# Side-chain replacements in a minibinder for an ABC-type xenobiotic transporter

The target is an ABC-type xenobiotic transporter.

Target sequence: MTIAINAQGLRKRYGDVQAVDGVDLEVAEGEFFGILGPNGAGKTTTMEMIEGLREPDEGSAELLGVKSWPRDRGLLRRIGVQLQASAFFEKLTAREQIHTFGSLYGVSPERADEMLATVGLTDKAGTREDKLSGGQAQRLSIACALVHDPELVFLDEPTTGLDPQARRNLWDLLREINDAGRTVVLTTHYMDEAETLCDRVAVMDAGKVLKVGPPRELIAELGVESLEDVFLRLTGREYRE

Starting binder sequence: SEEEKEMKEELKEIKKEGDEEKLMKKDKEVLKKLAKVGFEKTVEMLKFIQEDIGISVYEIIRIQVQVKQ

This is the structural model for those sequences.
Amino acid sequence: MTIAINAQGLRKRYGDVQAVDGVDLEVAEGEFFGILGPNGAGKTTTMEMIEGLREPDEGSAELLGVKSWPRDRGLLRRIGVQLQASAFFEKLTAREQIHTFGSLYGVSPERADEMLATVGLTDKAGTREDKLSGGQAQRLSIACALVHDPELVFLDEPTTGLDPQARRNLWDLLREINDAGRTVVLTTHYMDEAETLCDRVAVMDAGKVLKVGPPRELIAELGVESLEDVFLRLTGREYRE
Amino acid sequence: SEEEKEMKEELKEIKKEGDEEKLMKKDKEVLKKLAKVGFEKTVEMLKFIQEDIGISVYEIIRIQVQVKQ
Repeated sequence: MTIAINAQGLRKRYGDVQAVDGVDLEVAEGEFFGILGPNGAGKTTTMEMIEGLREPDEGSAELLGVKSWPRDRGLLRRIGVQLQASAFFEKLTAREQIHTFGSLYGVSPERADEMLATVGLTDKAGTREDKLSGGQAQRLSIACALVHDPELVFLDEPTTGLDPQARRNLWDLLREINDAGRTVVLTTHYMDEAETLCDRVAVMDAGKVLKVGPPRELIAELGVESLEDVFLRLTGREYRE
Repeated sequence: SEEEKEMKEELKEIKKEGDEEKLMKKDKEVLKKLAKVGFEKTVEMLKFIQEDIGISVYEIIRIQVQVKQ
């Protein structure tokens, strides 16, 4: 088993808030791994430190055997990071967006067009980014993260704000990406998303990882019926005794 | 264009100076102006920044996020 991510002792403080408080994580190559918890649990800060977007106060992370901080240009070509909608270049069409990001990685226009088709946006290729639905913009963001064929992709809350059908359609896409052999790491506060997509999850609260494992094993171990119940049990917030 | 040539030359001079903060500020200015241009000029300038100035795709993405907030 080859390790794609090895994070050890990650810490990050913002003022009086210890946003991440001693996080260790391991993710295997080809795994679909979820960082699960409520907003404010430290998920995004943890992912940003792992991906090399944020310097940790303590600890370190390695991606594909290379330290994520300080940033390594060779490593960055092997990973994909979901672009927030705000990262798109204004006045460009969907096709122009992915061609722009593809060109930065030396990717052919033909490959960029293939990626548009992969995410189901060929019929929107001529549509300006600001005219896409939220679900379409999200698919485009994922396409840009994948255009250079990374071994490892990071997705921060990828379905937030989507209607139920768009969310389900995106789940299918994410599963296909992982089934093709890529390592996928996402953050989510949606327990059903993690149950549906992830091989293993790290349950986070208050800057700490409370438990790590396959969703079904965590559910069975605690004798409950869902990851939501796992979270409530681990935090002592059970709605019933 | 003349504006593009000026931006490229200024970036080269700042790069030679080795002042990373000044380079970051100028790159941010350039990326803001790319919001006004079409696809071909956007790609040309981003390739210049990556290849000639030496800023990685990740750093370009990070700056673009800052520009758009």

All structures and outcomes here are computed predictions, plausible but untested by experiment.

## Binder helices 4 and 2

Design 1. What does Y58Q, in binder helix 4, do to the starting sequence?

Result: The design is predicted to bind far better. The starting binder cannot be placed reliably on the target, but Gln58 now lies against target Leu53, Leu76 and Val81. It hydrogen-bonds to target Tyr105 and to the backbone of Leu76 and Ile79. A slim amide that both donates and accepts hydrogen bonds probably suits these polar groups better than a bulky ring does. This design becomes the parent sequence, on which later replacements are made.

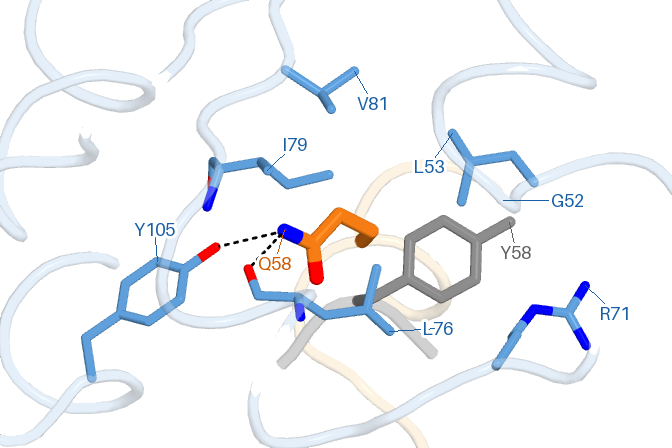
Y58Q among target Leu53, Leu76, Ile79, Val81 and Tyr105, with the old side chain gray, the new one orange and target residues blue. Here and below, any dashes link polar atoms that lie close in one sampled model; the text counts only contacts that most of the models share.

Design 2. How does L34Y, in helix 2, compare with the parent sequence?

Result: It scores below the parent and is dropped. Binder Leu34 rests against Phe89 in a target loop, whereas tyrosine finds no lasting partner, suggesting that leucine fits this ring better. Elsewhere, binder Ala35 reaches Phe89 and binder Lys47 hydrogen-bonds to target Ser103, while binder Arg62 loses touch with target Leu53.

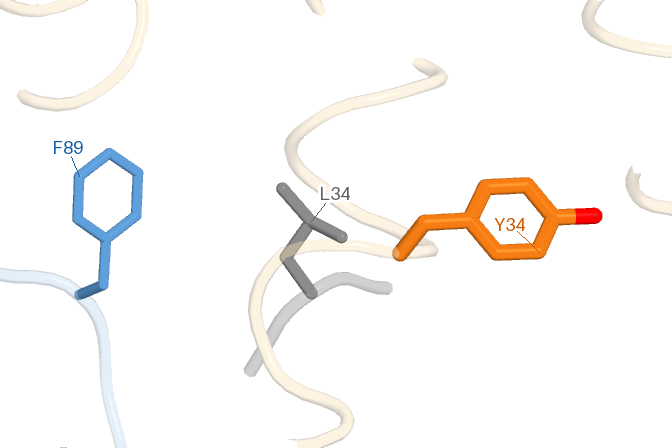
L34Y beside target Phe89.

Design 3. What follows from adding one carbon in helix 4 with V57I?

Result: The replacement is predicted to impair binding, so valine stays. Both side chains meet target Leu104 and Tyr105, and binder Phe39 even gains a contact with target Leu92. The contacts do not explain the decline.

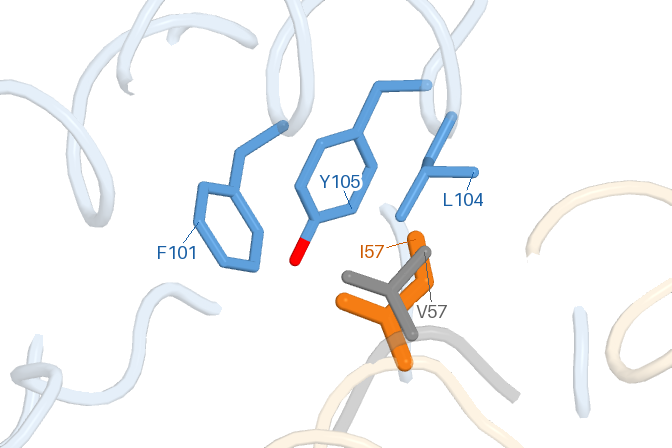
V57I with target Phe101, Leu104 and Tyr105.

## Around target Ser103, Leu104 and Lys91

Design 4. K47R keeps a positive charge in binder helix 3. How does it fare?

Result: It is inferior by the score, and lysine is retained. Binder Lys47 lies along Ser103 in a target helix, while arginine hydrogen-bonds to that residue's backbone instead. The new bond may not repay the cost of stripping water from arginine and losing the lysine's fit.

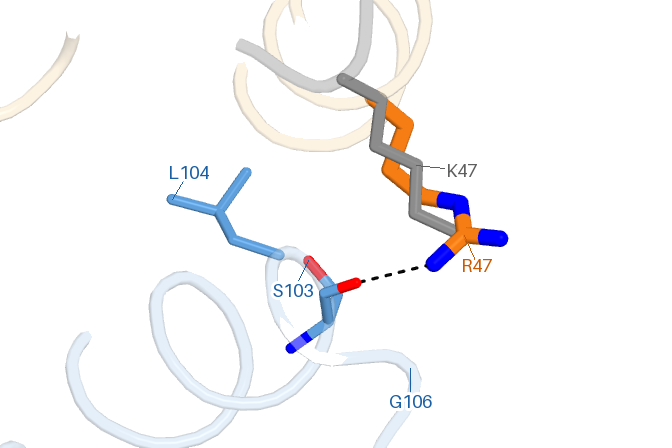
K47R near target Ser103, Leu104 and Gly106.

Design 5. What is the effect of Q50V, a turn further along helix 3?

Result: This design is predicted to bind worse and is set aside. Binder Gln50 rests on target Leu104 and hydrogen-bonds to its backbone, while its own backbone bonds to target Arg73. Valine, shorter and without an amide, only grazes both residues. Losing the bonds and the close fit together is a likely cause in this parent.

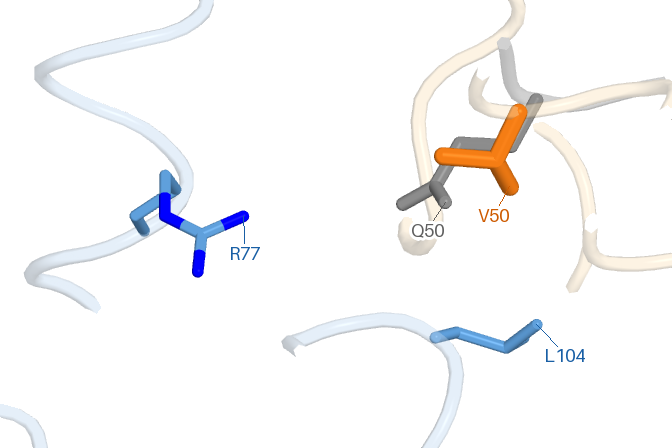
Q50V with target Arg77 and Leu104.

Design 6. What happens when A35W puts a large ring on helix 2?

Result: The design scores far below the parent sequence, which keeps alanine. Binder Ala35 has only a glancing contact with target Lys91, yet with tryptophan the model finds no dependable binding arrangement. A position that contributes little contact may still have little room.

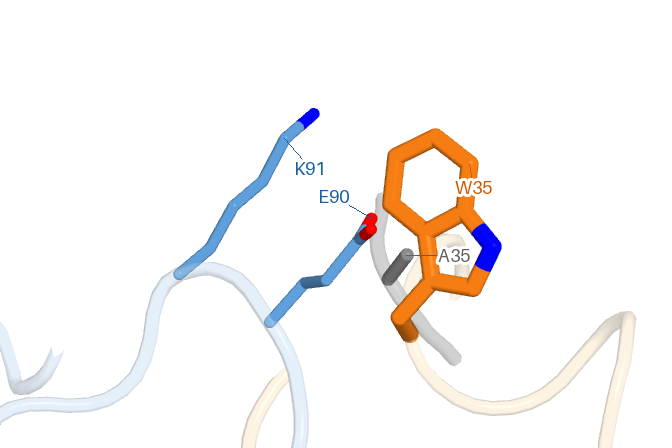
A35W next to target Glu90 and Lys91.

## From target Val81 to Thr100

Design 7. I61K exchanges a hydrophobic residue in helix 4 for a charged one. What is the outcome?

Result: It is predicted to improve binding greatly. Binder Ile61 touches target Leu83, Ala87 and Phe101. Lysine keeps the Ala87 and Phe101 contacts and adds a hydrogen bond to the backbone of Val81, in a target strand. Its carbon chain apparently serves as a hydrophobic surface while its amine satisfies a backbone carbonyl, which isoleucine cannot do. Binder Arg62 loses its contact with target Leu53. The parent sequence now carries Y58Q and I61K.

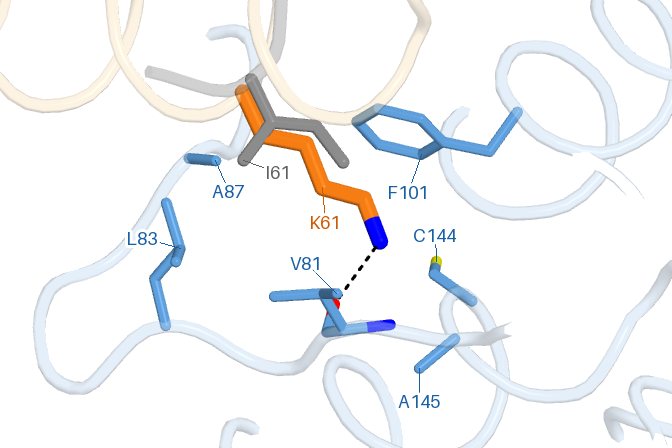
I61K among target Val81, Leu83, Ala87 and Phe101.

Design 8. How does the binder respond to V43Y in helix 3?

Result: It is predicted to bind much worse, and the parent is unchanged. Binder Val43 sits against Thr100 on a target helix, but with tyrosine the binder's position becomes uncertain. The ring plausibly fails to fit a space suited to a compact nonpolar group.

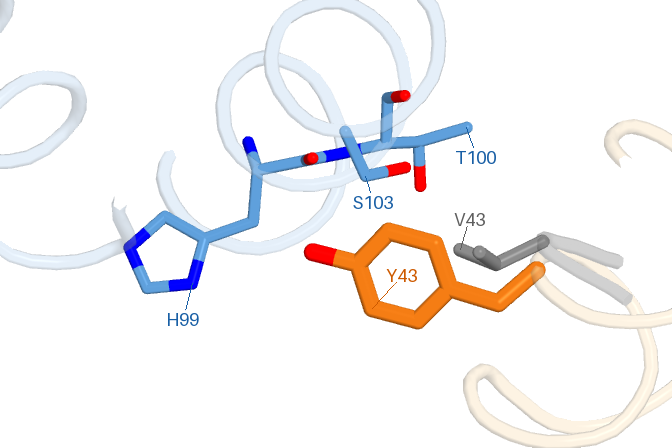
V43Y facing target His99, Thr100 and Ser103.

## The patch at target Arg71 and Arg73

Design 9. Where does E59W, in binder helix 4, stand against the parent sequence?

Result: By the score it is far inferior, so glutamate remains. Binder Glu59 forms a salt bridge with Arg71 in a target loop. Tryptophan cannot supply the negative charge, and no trustworthy complex emerges. Either the lost charge pair or the added bulk could be responsible.

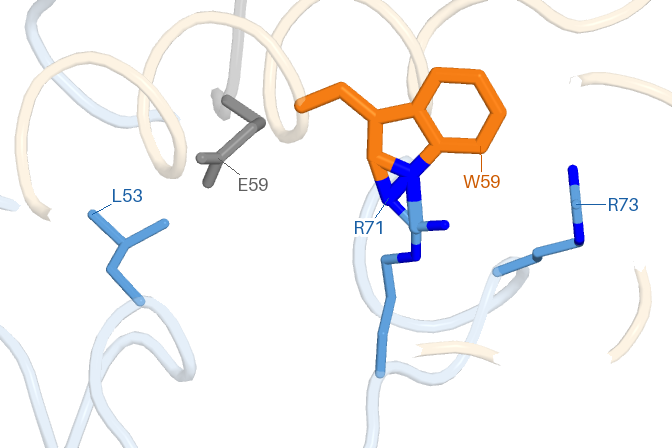
E59W with target Leu53, Arg71 and Arg73.

Design 10. What does G54K do in the binder loop between helices 3 and 4?

Result: It is predicted to impair binding severely and is discarded. Binder Gly54 only brushes target Arg73 in this parent, and the lysine variant has no reliable placement. The turn may need glycine's backbone freedom, or the nearby target arginines may repel the new charge.

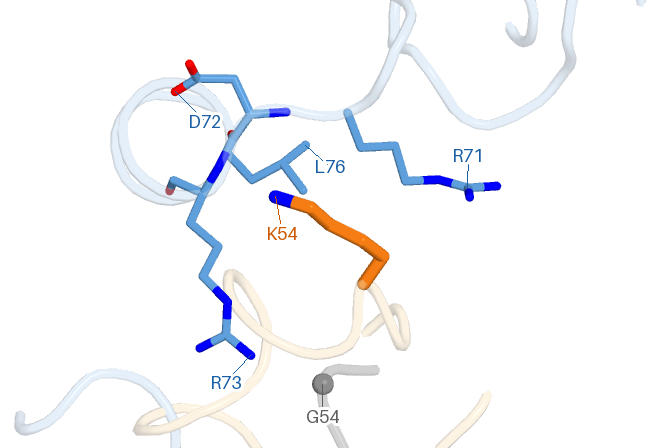
G54K, overlaid on the earlier design's pose, near target Arg71, Asp72, Arg73 and Leu76.

## The target's Phe89 loop and neighbouring helix

Design 11. How does L46F, a swap between hydrophobic residues in helix 3, turn out?

Result: The variant scores far below the parent, and leucine is kept. Binder Leu46 spans target Phe89 and Leu104, linking the loop and the helix. With phenylalanine the model cannot settle on a complex, perhaps because a flat, rigid ring does not fit the gap that leucine fills.

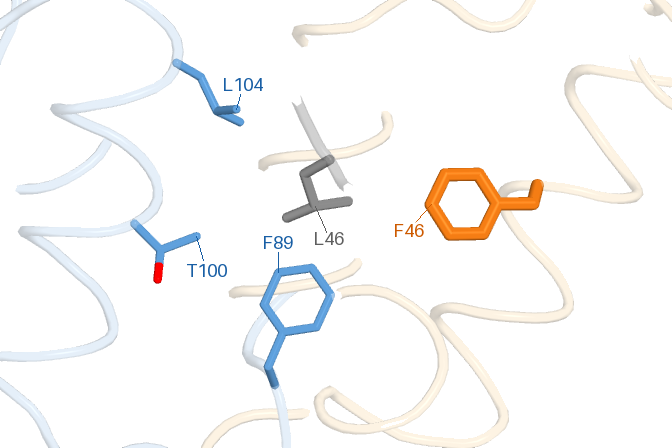
L46F, superimposed on the earlier design's pose, with target Phe89, Thr100 and Leu104.

Design 12. What comes of Q64Y in helix 4?

Result: Much worse binding is predicted, so the parent stands. Binder Gln64 nestles against target Ala87 and Phe89 and hydrogen-bonds to the backbone of Phe88 between them. The tyrosine variant has no well-defined docking. Its hydroxyl, at the end of a stiff ring, probably cannot reproduce the amide's geometry.

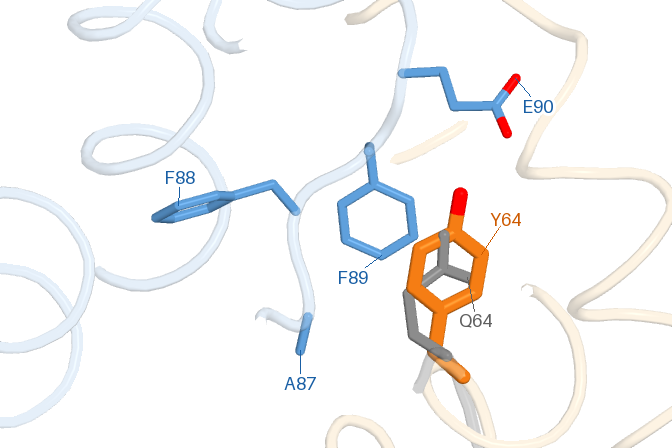
Q64Y along target Ala87, Phe88, Phe89 and Glu90.

Design 13. What about a medium-sized side chain in helix 2, with A35L?

Result: This design is far inferior by the score and is not kept. As with tryptophan, replacing binder Ala35, which just skims target Lys91, leaves the binding arrangement unresolved. Together the variants suggest that this position needs to be small, whether for the interface or for the binder's own fold.

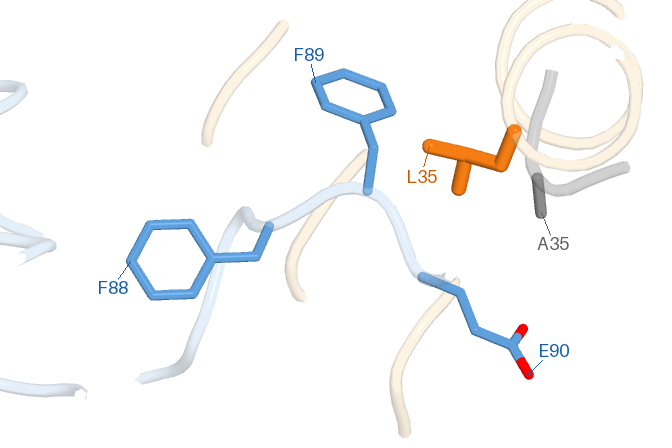
A35L, laid over the earlier design's pose, beside target Phe88, Phe89 and Glu90.

Design 14. How does a small polar residue perform in helix 3, with V43S?

Result: The replacement is predicted to impair binding sharply, and valine stays. Serine offers less nonpolar surface where binder Val43 meets target Thr100, and the complex is no longer modelled with confidence. Since the larger tyrosine also fares badly, both size and nonpolar character seem to matter.

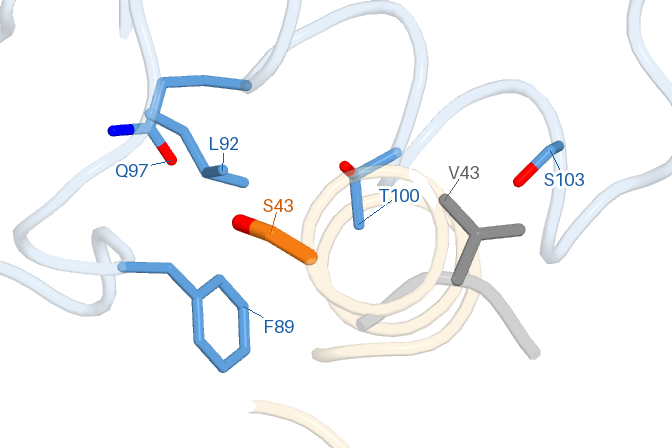
V43S, overlaid on the earlier design's pose, with target Phe89, Leu92, Thr100 and Ser103.

## Binder helices 1 and 3

Design 15. What is the effect of E4F, near the start of helix 1?

Result: The design is superior by the score, and E4F joins the parent sequence. Neither glutamate nor phenylalanine at this position makes a persistent contact with the target, although binder Thr42 gains one with target Leu92. The effect may be indirect, through the binder's fold or charge, but the contacts do not establish a cause.

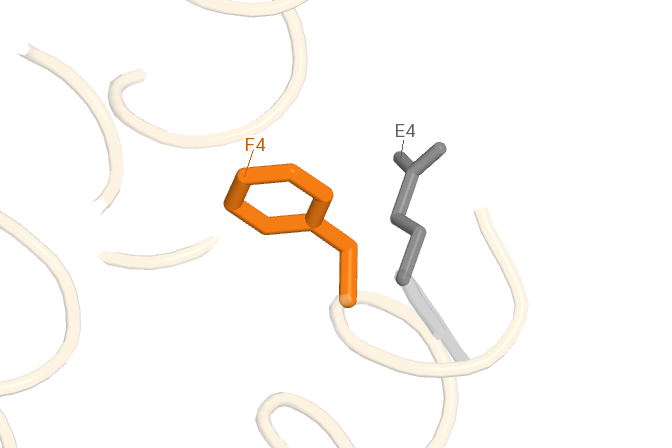
E4F, with no target residue close enough to be drawn.

Design 16. How does K47N, in helix 3, compare with this parent?

Result: The two score about the same, and lysine is retained. Where binder Lys47 leans on target Ser103, asparagine hydrogen-bonds to it and touches target Leu104. A positive charge thus appears unnecessary here, and, as with arginine, a new hydrogen bond brings no predicted advantage.

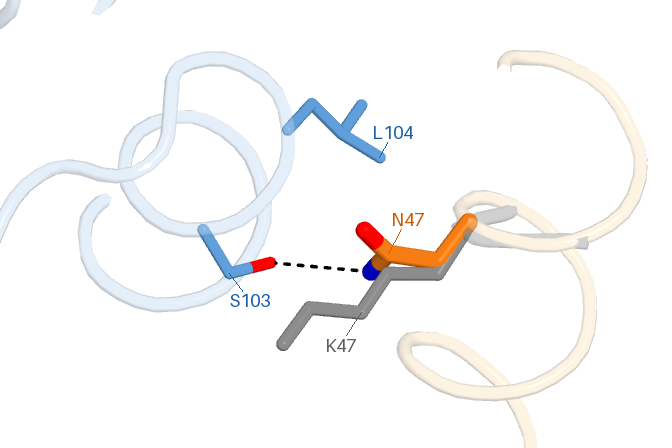
K47N beside target Ser103 and Leu104.

Design 17. What does Q50V do now that the parent sequence includes I61K and E4F?

Result: It is predicted to bind about equally well, and glutamine stays. Valine gives up the hydrogen bond to the backbone of target Leu104, but this time remains snug against that residue. Binder Gln50 in this parent also has no backbone bond to target Arg73 to lose. These differences may explain why the same replacement costs more in design 5.

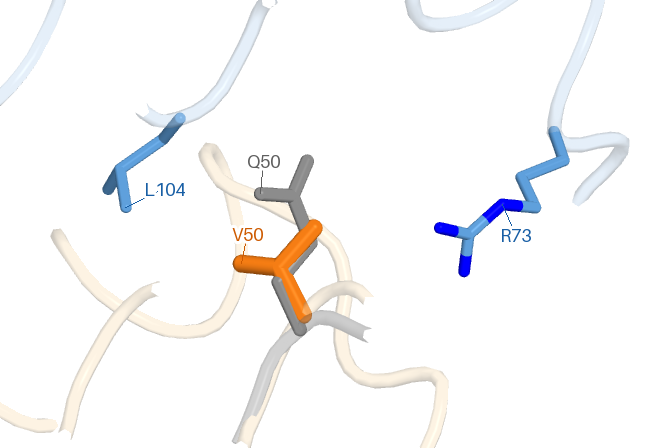
Q50V with target Arg73 and Leu104.

Design 18. What happens when F39W enlarges an aromatic ring in helix 3?

Result: The design scores far below the parent and is dropped. Binder Phe39 lies across target Glu96, His99 and Thr100. Tryptophan still meets Glu96 and His99, hydrogen-bonds to Thr100 and reaches target Leu92, while the backbone of binder Gln50 regains its bond to target Arg73. However, binder Leu34 parts from target Phe89, and binder Thr42 from Leu92. The larger ring may gain its contacts at its neighbours' expense.

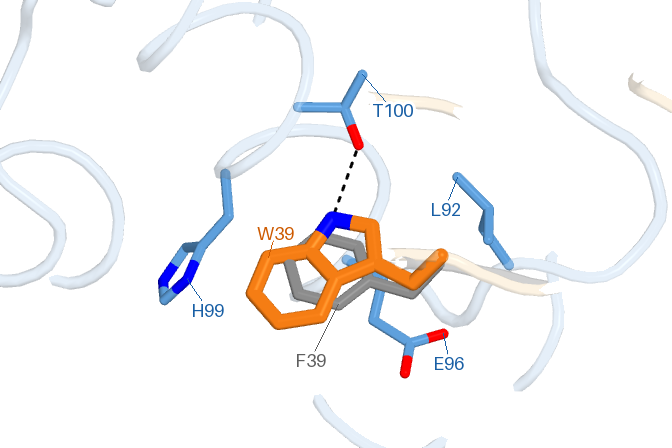
F39W among target Leu92, Glu96, His99 and Thr100.

## The whole interface

The best design carries E4F, Y58Q and I61K. It is predicted to bind far better than the start, and its interface is modelled with confidence.

Final binder sequence: SEEFKEMKEELKEIKKEGDEEKLMKKDKEVLKKLAKVGFEKTVEMLKFIQEDIGISVQEIKRIQVQVKQ

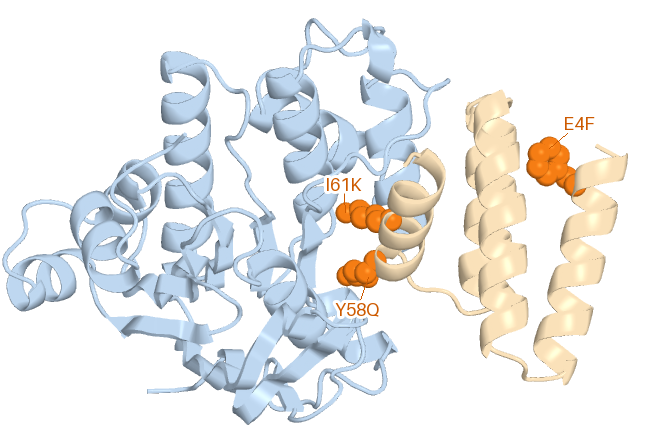
The final complex, with the target pale blue, the binder pale orange and the side chains changed by E4F, Y58Q and I61K as orange spheres.

On binder helix 4, the predictions favor slender side chains that lie along nonpolar surface and end in a polar group able to reach the target's backbone. Gln58 does this at target Leu76 and Ile79, Lys61 at target Val81, and Gln64 at target Phe88. They also favor an acid at binder position 59, opposite target Arg71.

The hydrophobic contacts appear to need closely matched shapes: binder Leu34 and Leu46 at target Phe89, binder Phe39 and Val43 at target Thr100, and binder Val57 at target Leu104 and Tyr105. Binder positions 47 and 50 are more tolerant, accepting asparagine and valine respectively in the final parent. Away from the interface, phenylalanine is favored over glutamate at position 4.

The predictions argue against enlarging those fitted hydrophobic residues, putting serine at binder position 43 or arginine at 47, and placing aromatic rings at 58, 59 or 64. They also favor keeping binder Ala35 and Gly54 small, with the glycine's backbone hydrogen-bonding to target Arg73 in the final model.